# Shaping a minibinder against a DUF3515 domain-containing protein

The binder covers a surface of strands, loops and helical segments on the target, a DUF3515 domain-containing protein from *Nocardioides*. This surface includes a largely hydrophobic patch, several charged side chains and a loop bearing a phenylalanine.

Target sequence: MGPALVGCGGGDGGDGGGPVEVEAPDLAGADAAACASLLDDLPATLAGQEAREVSPGSAPAAAWGDPALVLTCGVAEPAGLDEFASCQVVDGVDWFVPPEQLDDPGGDVLMTTIGTRPRVSLLVPADLRGPTSSTALVELADPVKDDLEKVDRCG

Starting binder: MRLERYVLEGLEWLKENMPRLFEEFLESLGEEYEFWVRHGRIRSEEDKDEFIEDQTYNFVDLFGPPR

The two are predicted to dock like this:
């Protein structure tokens, strides 16, 4: 009986069928335009997962599958990113993964682009780590390169 | 340098099934290694082995087939 202060819909369950709830970054100007272009270019399926609605619908985000892969555009620089951070390069896009998430193979992974403006994240649920992750990042590479500015690189 | 068997098998799987990704990994590994050497982060054979092991584990854990 902990405090149930989180805004989930009580204890019934019923997850997985409704829109994916996301936090909407505050965006303006050129960043909002770039995120809109990116979202227009995203594939209808990602790594074989079907698109889902996100909530709020105005969020610069997209989701696929259940459990969901969730892309969010306009995110802040992740904690722990420095010049020595490990970098995963997929088709010319550089991604940061927090080391503590790598150390936990049963957990979700939040991948964040290095050196794009705006910055994009992809949440990979634990069940979809592995080849689904690489397939997703391969499929995202062209939209990211086409719609976002590369302002820096790994190392 | 001692990598667990599943890491070595996952690396071979990635080489065979995702060759472009595998080549990008090797290129990035080399560039990061040189950067770490220039900045004094790798000073011994043990440092080098640990760096390669960590980067290989991360690559396979993220992108390789499940154990």
């Amino acid at each position: 009986m902990g405090p149930a202060l989180v805004g989930c819909g009580g204890g019934d369950g019923g997850d997985g069928g409704g829109p994916v709830e996301v936090e909407a970054p505050d965006l303006a100007g050129a960043d909002a335009a770039a995120c809109a272009s990116l979202l227009d270019d995203l594939p209808a399926t990602l790594a074989g997962q079907e698109a889902r609605e996100v909530s709020p619908g105005s969020a610069p985000a997209a989701a696929w599958g259940d459990p969901a892969l969730v892309l969010t555009c306009g995110v802040a620089e992740p904690a722990g990113l420095d010049e020595f951070a490990s970098c995963q390069v997929v088709d010319g896009v550089d991604w940061f993964v927090p080391p503590e998430q790598l150390d936990d193979p049963g957990g979700d992974v939040l991948m964040t682009t290095i050196g794009t403006r705006p910055r994009v994240s992809l949440l990979v649920p634990a069940d979809l780590r592995g080849p689904t992750s690489s397939t997703a990042l391969v499929e995202l590479a062209d939209p990211v390169k086409d719609d976002l500015e590369k302002v820096d690189r790994c190392g | 340098m001692r990598l667990e068997r599943y890491v070595l098998e996952g690396l071979e799987w990635l080489k065979e099934n995702m060759p472009r990704l595998f080549e990008e990994f090797l290129e990035s590994l080399g560039e990061e290694y040189e950067f770490w050497v220039r900045h004094g982060r790798i000073r011994s054979e043990e440092d080098k082995d640990e760096f390669i092991e960590d980067q290989t584990y991360n690559f396979v854990d993220l992108f390789g087939p499940p154990r």

The patch includes target V90, V97, L102, V109, M111 and L137, and meets helix 3 of the binder. Helix 2 runs along the target from E83 to G92. The binder has 67 residues, so every higher number below belongs to the target.

All structures and outcomes are computed, with binding judged by a predicted interface score rather than by experiment. Each mutant is made from and compared with the working design, the best so far.

## 1. F35M/F63W

Binder F35 rests against target E83, F84 and G155, while F63 sits among Q88, V90, M111, S133, S134 and L137. The mutant is far inferior by the score. It cannot be placed reliably on the target. Tryptophan may be too bulky for the site at 63, but the two effects cannot be separated.

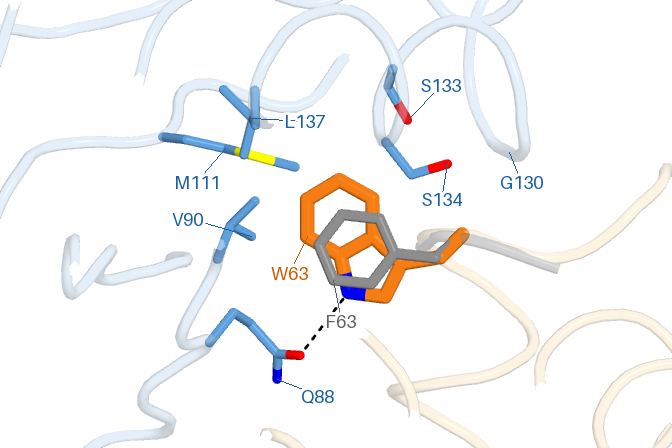
F63W near target Q88, V90, M111 and L137, with the old side chain gray, the new one orange and target residues blue. The close-ups each come from a single predicted structure, whose polar contacts are dashed; only those that persist from model to model count as bonds in the text.

## 2. W13F/E24P/F35L

Binder W13 touches target P131, and F35 covers the F84 loop. E24 lies along V89, V90 and D91, hydrogen bonding to the backbone of D91 and G92. These mutations are predicted to impair binding severely. F13 and L35 keep most of the old contacts, but P24 retains only V89. Proline loses the hydrogen bonds and probably distorts helix 2.

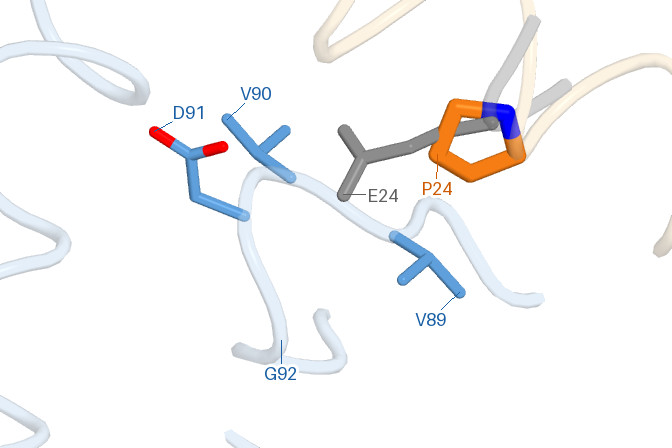
E24P beside target V89, V90, D91 and G92.

## 3. R20Q/R41M/F63Y

Binder R20 forms a salt bridge with target D91, R41 leans on F84, and F63 occupies the hydrophobic patch. By the score, this mutant is much inferior. M41 still meets F84, but Q20 only grazes D91, and Y63 keeps just S134 and L137. Both the lost charge pair and a hydroxyl in nonpolar surroundings may contribute.

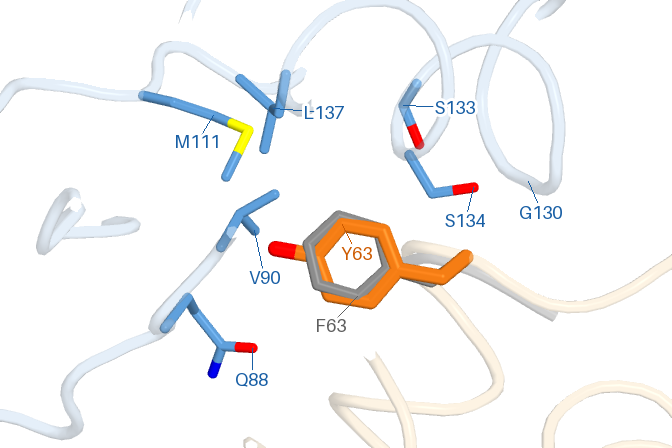
F63Y with target Q88, M111, S134 and L137.

## 4. E24Y/P65I/R67Q

Binder E24 bonds to the target backbone, whereas P65 only brushes P131 and R67 has no lasting partner. Predicted binding is greatly impaired. No dependable complex emerges. Losing the glutamate's hydrogen bonds is a plausible cause, although the tail mutations may also matter.

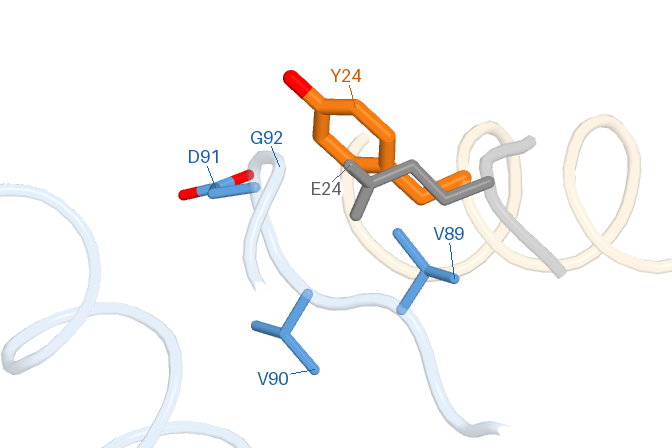
E24Y alongside target V89 through G92.

## 5. M18F/L21H

Binder M18 scarcely reaches target S134, and L21 contacts V90. The score is essentially unchanged, so the starting design stays. F18 now rests on S134, and H21 hydrogen bonds to that serine while keeping V90. These added contacts bring no evident benefit.

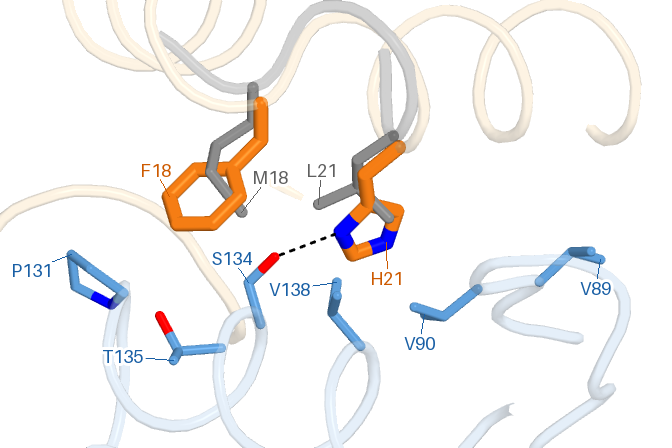
L21H and M18F near target V90, S134 and T135.

## 6. W13Y/F35K

Both mutations replace aromatic binder residues, W13 on target P131 and F35 on E83, F84 and G155. Predicted binding stays about level, and neither is adopted. Y13 preserves the proline contact, while K35 lies against F84 and hydrogen bonds to the E83 backbone. Lysine's long aliphatic portion may stand in for the ring.

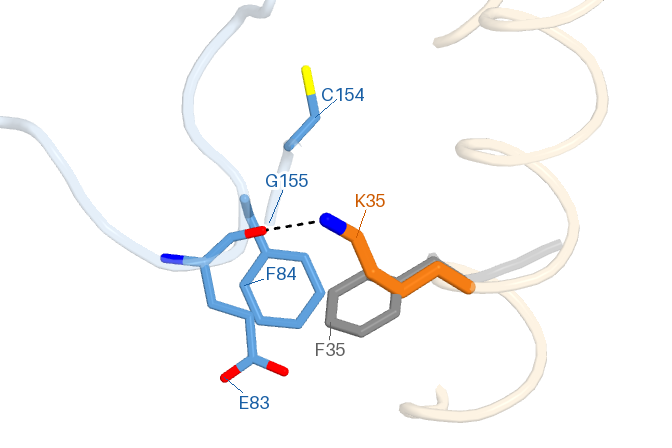
F35K beside target E83, F84 and G155.

## 7. R20H/E24I

Binder R20 pairs with the charge of target D91, and E24 bonds to the backbone there. The result is markedly inferior by the score. H20 offers a hydrogen bond in place of the salt bridge, and I24 touches V89 and D91 without bonding to the backbone. This loop appears to need polar partners that packing alone cannot replace.

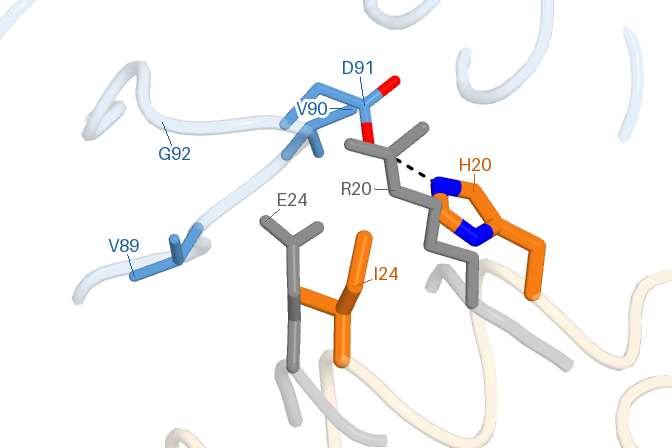
E24I and R20H with target V89, D91 and G92.

## 8. R20K/S28E/R41K

Binder R20 pairs with target D91, S28 touches V89, and R41 lies on F84. The mutant is predicted to improve binding and becomes the working design, carrying all three mutations forward.

Both lysines preserve the arginines' contacts. E28 packs against C87 and V89 and forms a salt bridge with target R153, which binder E31 also engages. The new charge pair is the likeliest source of the gain, though S28E is not tested alone.

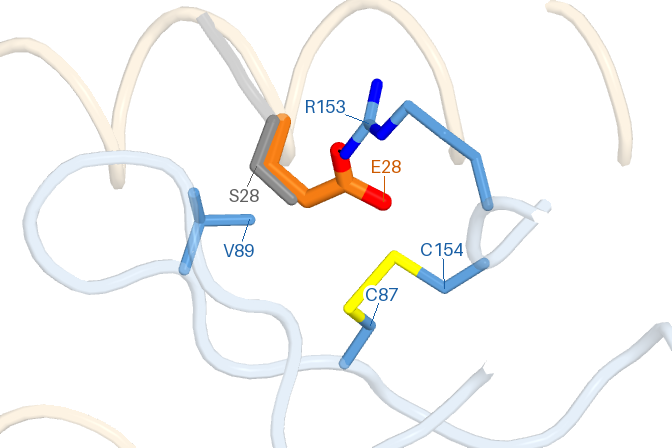
S28E among target C87, V89, R153 and C154.

## 9. L21A/F35A/F59Y

Binder L21 covers target V90, F35 meets E83 and F84, and F59 lightly touches Q88. This combination is far inferior by the score. Its placement on the target is uncertain. The alanines probably remove packing that the larger histidine and lysine preserved at these positions, and the effect of Y59 is unknown.

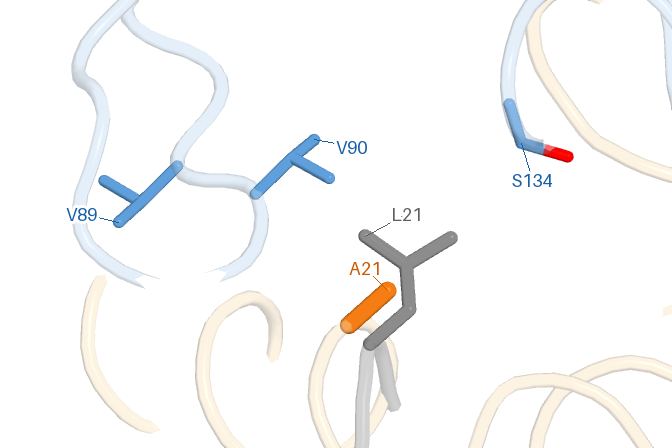
L21A near target V89, V90 and S134.

## 10. E32D/F63Y

Binder E32 hydrogen bonds to the backbone of target C87, and F63 contacts Q88, M111, S133, S134 and L137. A large impairment of binding is predicted. D32 makes no stable contact, Y63 loses M111, and both salt bridges to R153 disappear. Aspartate may be too short to reach C87, and tyrosine again seems a poor match for the patch.

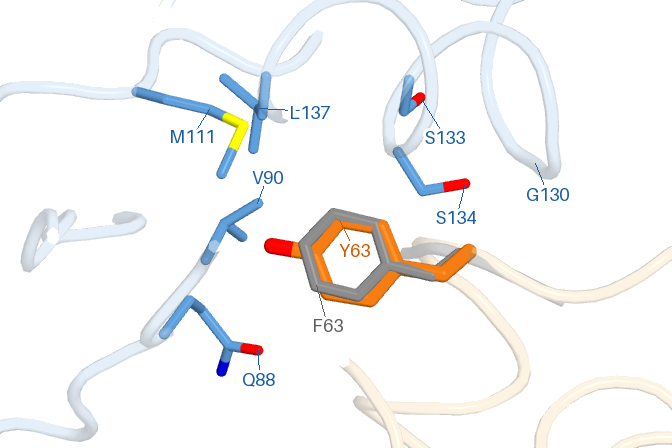
F63Y among target Q88, M111, S133 and L137.

## 11. K41Y/L62N

Binder K41 touches target F84. L62 nestles among Q88, V97, L102 and V109, while its backbone bonds to G130 and S133. The score rates this mutant as greatly inferior. No reliable binding arrangement is found. A polar amide in leucine's hydrophobic site is the suspected cause, although Y41 may contribute.

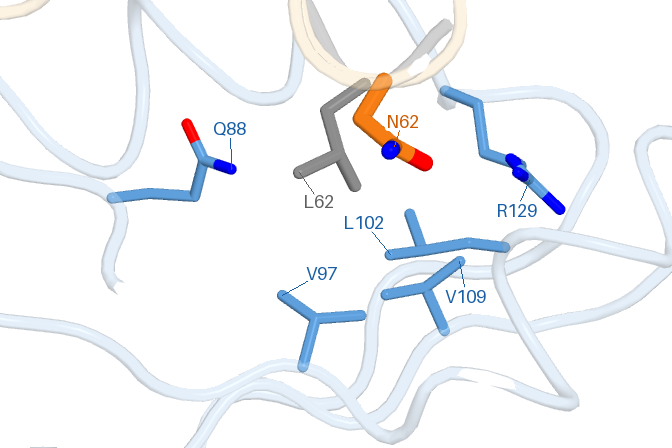
L62N, overlaid on the earlier design's pose, with target Q88, V97, L102 and V109.

## 12. E24L/E28N/F63P

Binder E24 bonds to the target's D91 loop, E28 pairs with R153, and F63 sits in the patch. Replacing all three is predicted to impair binding sharply. The modelled complex is too uncertain to interpret. Chemically, the mutations remove hydrogen bond acceptors, a charge pair and an aromatic ring, any of which could matter.

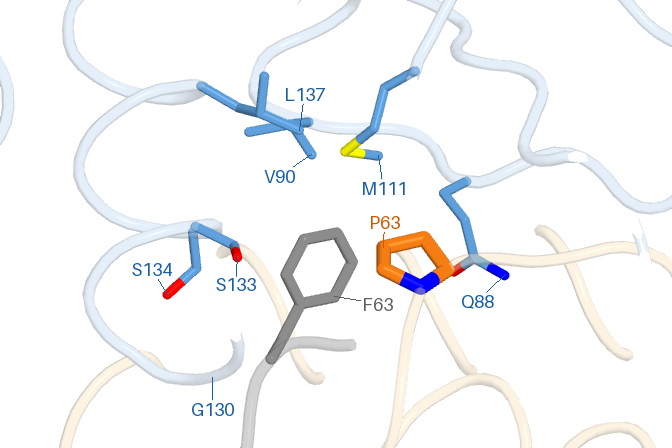
F63P, superimposed on the earlier design's pose, near target Q88, M111 and L137.

## 13. W13V/G64Y

Binder W13 rests on target P131, and G64 skims G130 and P131. By the score, the pair is far inferior to the working design. V13 loses its hold on the proline, and Y64 only grazes G130. Valine is probably too short, and the loop after helix 3 may need glycine's conformational freedom.

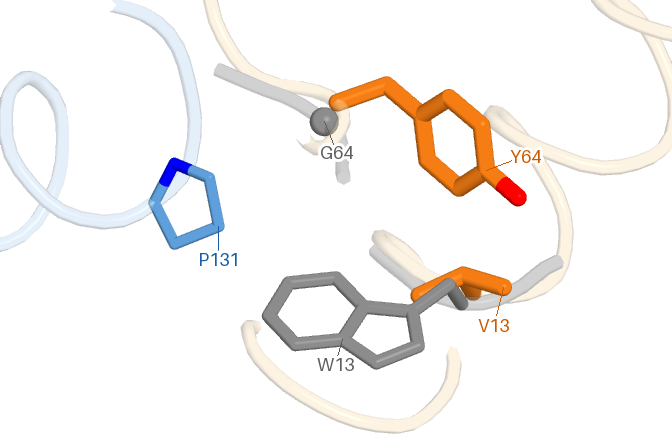
G64Y and W13V around target P131.

## 14. K41R/G64K

Binder K41, on target F84, reverts to arginine, while G64, at the edge of G130 and P131, becomes lysine. Binding is predicted to be heavily impaired. The contacts hardly change and do not explain this. Since the starting design accommodates R41, suspicion falls mainly on the loss of glycine.

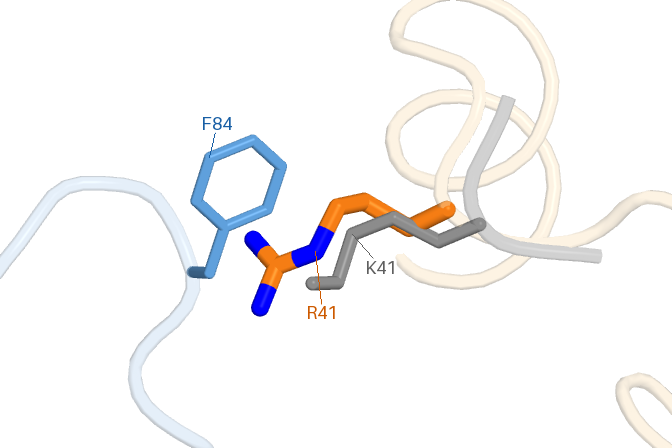
K41R beside target F84.

## 15. L62T/P65F

Binder L62 fills the space among target Q88, V97, L102 and V109, whereas P65 just reaches P131. This mutant proves much inferior by the score. F65 remains peripheral, and T62 keeps the backbone hydrogen bonds but loses the side-chain packing. Together with L62N, this suggests that position 62 needs hydrophobic bulk.

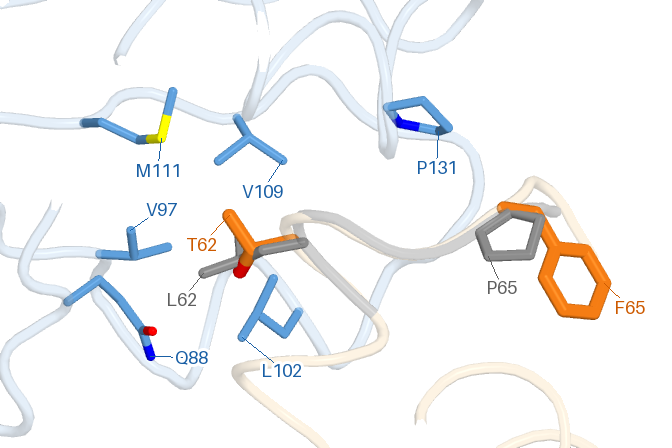
L62T and P65F with target V97, L102, V109 and P131.

## 16. M18R/W36H

Binder M18 makes glancing contact with target S134 and V138, and W36 lies against F84. The mutant is superior by the score, and both mutations are kept. R18 hydrogen bonds to S134 and T135, while H36 maintains the F84 contact. Arginine's reach and hydrogen bond donors plausibly suit these polar residues, although H36 may share the credit.

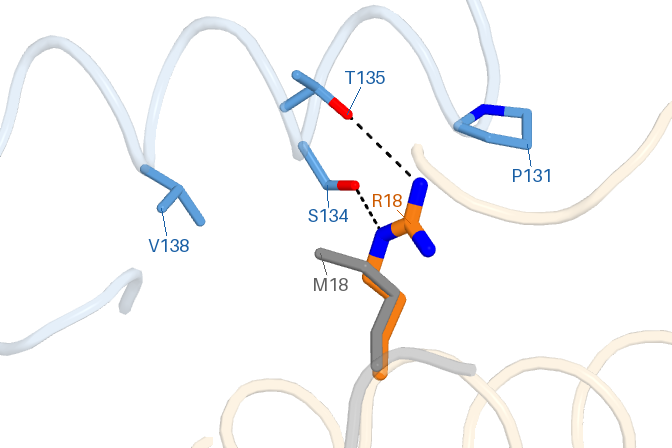
M18R near target P131, S134, T135 and V138.

## The resulting design

The best design overall is mutant 16, which carries M18R/R20K/S28E/W36H/R41K. It is far superior to the start by the score, and its interface is predicted with confidence.

Final sequence: MRLERYVLEGLEWLKENRPKLFEEFLEELGEEYEFHVRHGKIRSEEDKDEFIEDQTYNFVDLFGPPR

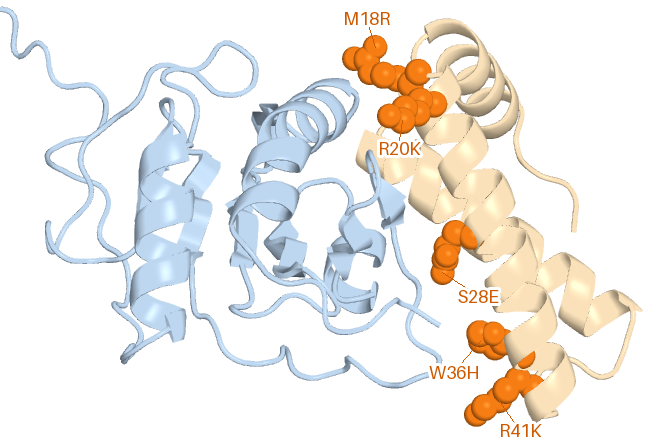
The final complex, with the target pale blue, the binder pale orange and side chains that differ from the start as orange spheres.

## What this target wants

Every mutant combines mutations, so preferences at single positions are inferences. The predictions favor a hydrophobic center, with binder L62 and F63 against target Q88, L102, M111 and L137, followed by glycine at 64.

Around that center, they favor matched polar groups: a positive residue at 20 for target D91, glutamates at 24 and 32 for the target backbone, glutamates at 28 and 31 for R153, and arginine at 18 for S134 and T135.

The remaining packing appears more tolerant. Tryptophan or tyrosine at binder position 13 covers target P131, and leucine or histidine at 21 covers V90. Rings or long side chains at 35, 36, 39 and 41 surround F84.

The predictions disfavor designs with small polar residues at 62, replacements for F63, G64 or E24, an uncharged residue at 20, or side chains too short to reach their partners, such as V13, A21, D32 and A35.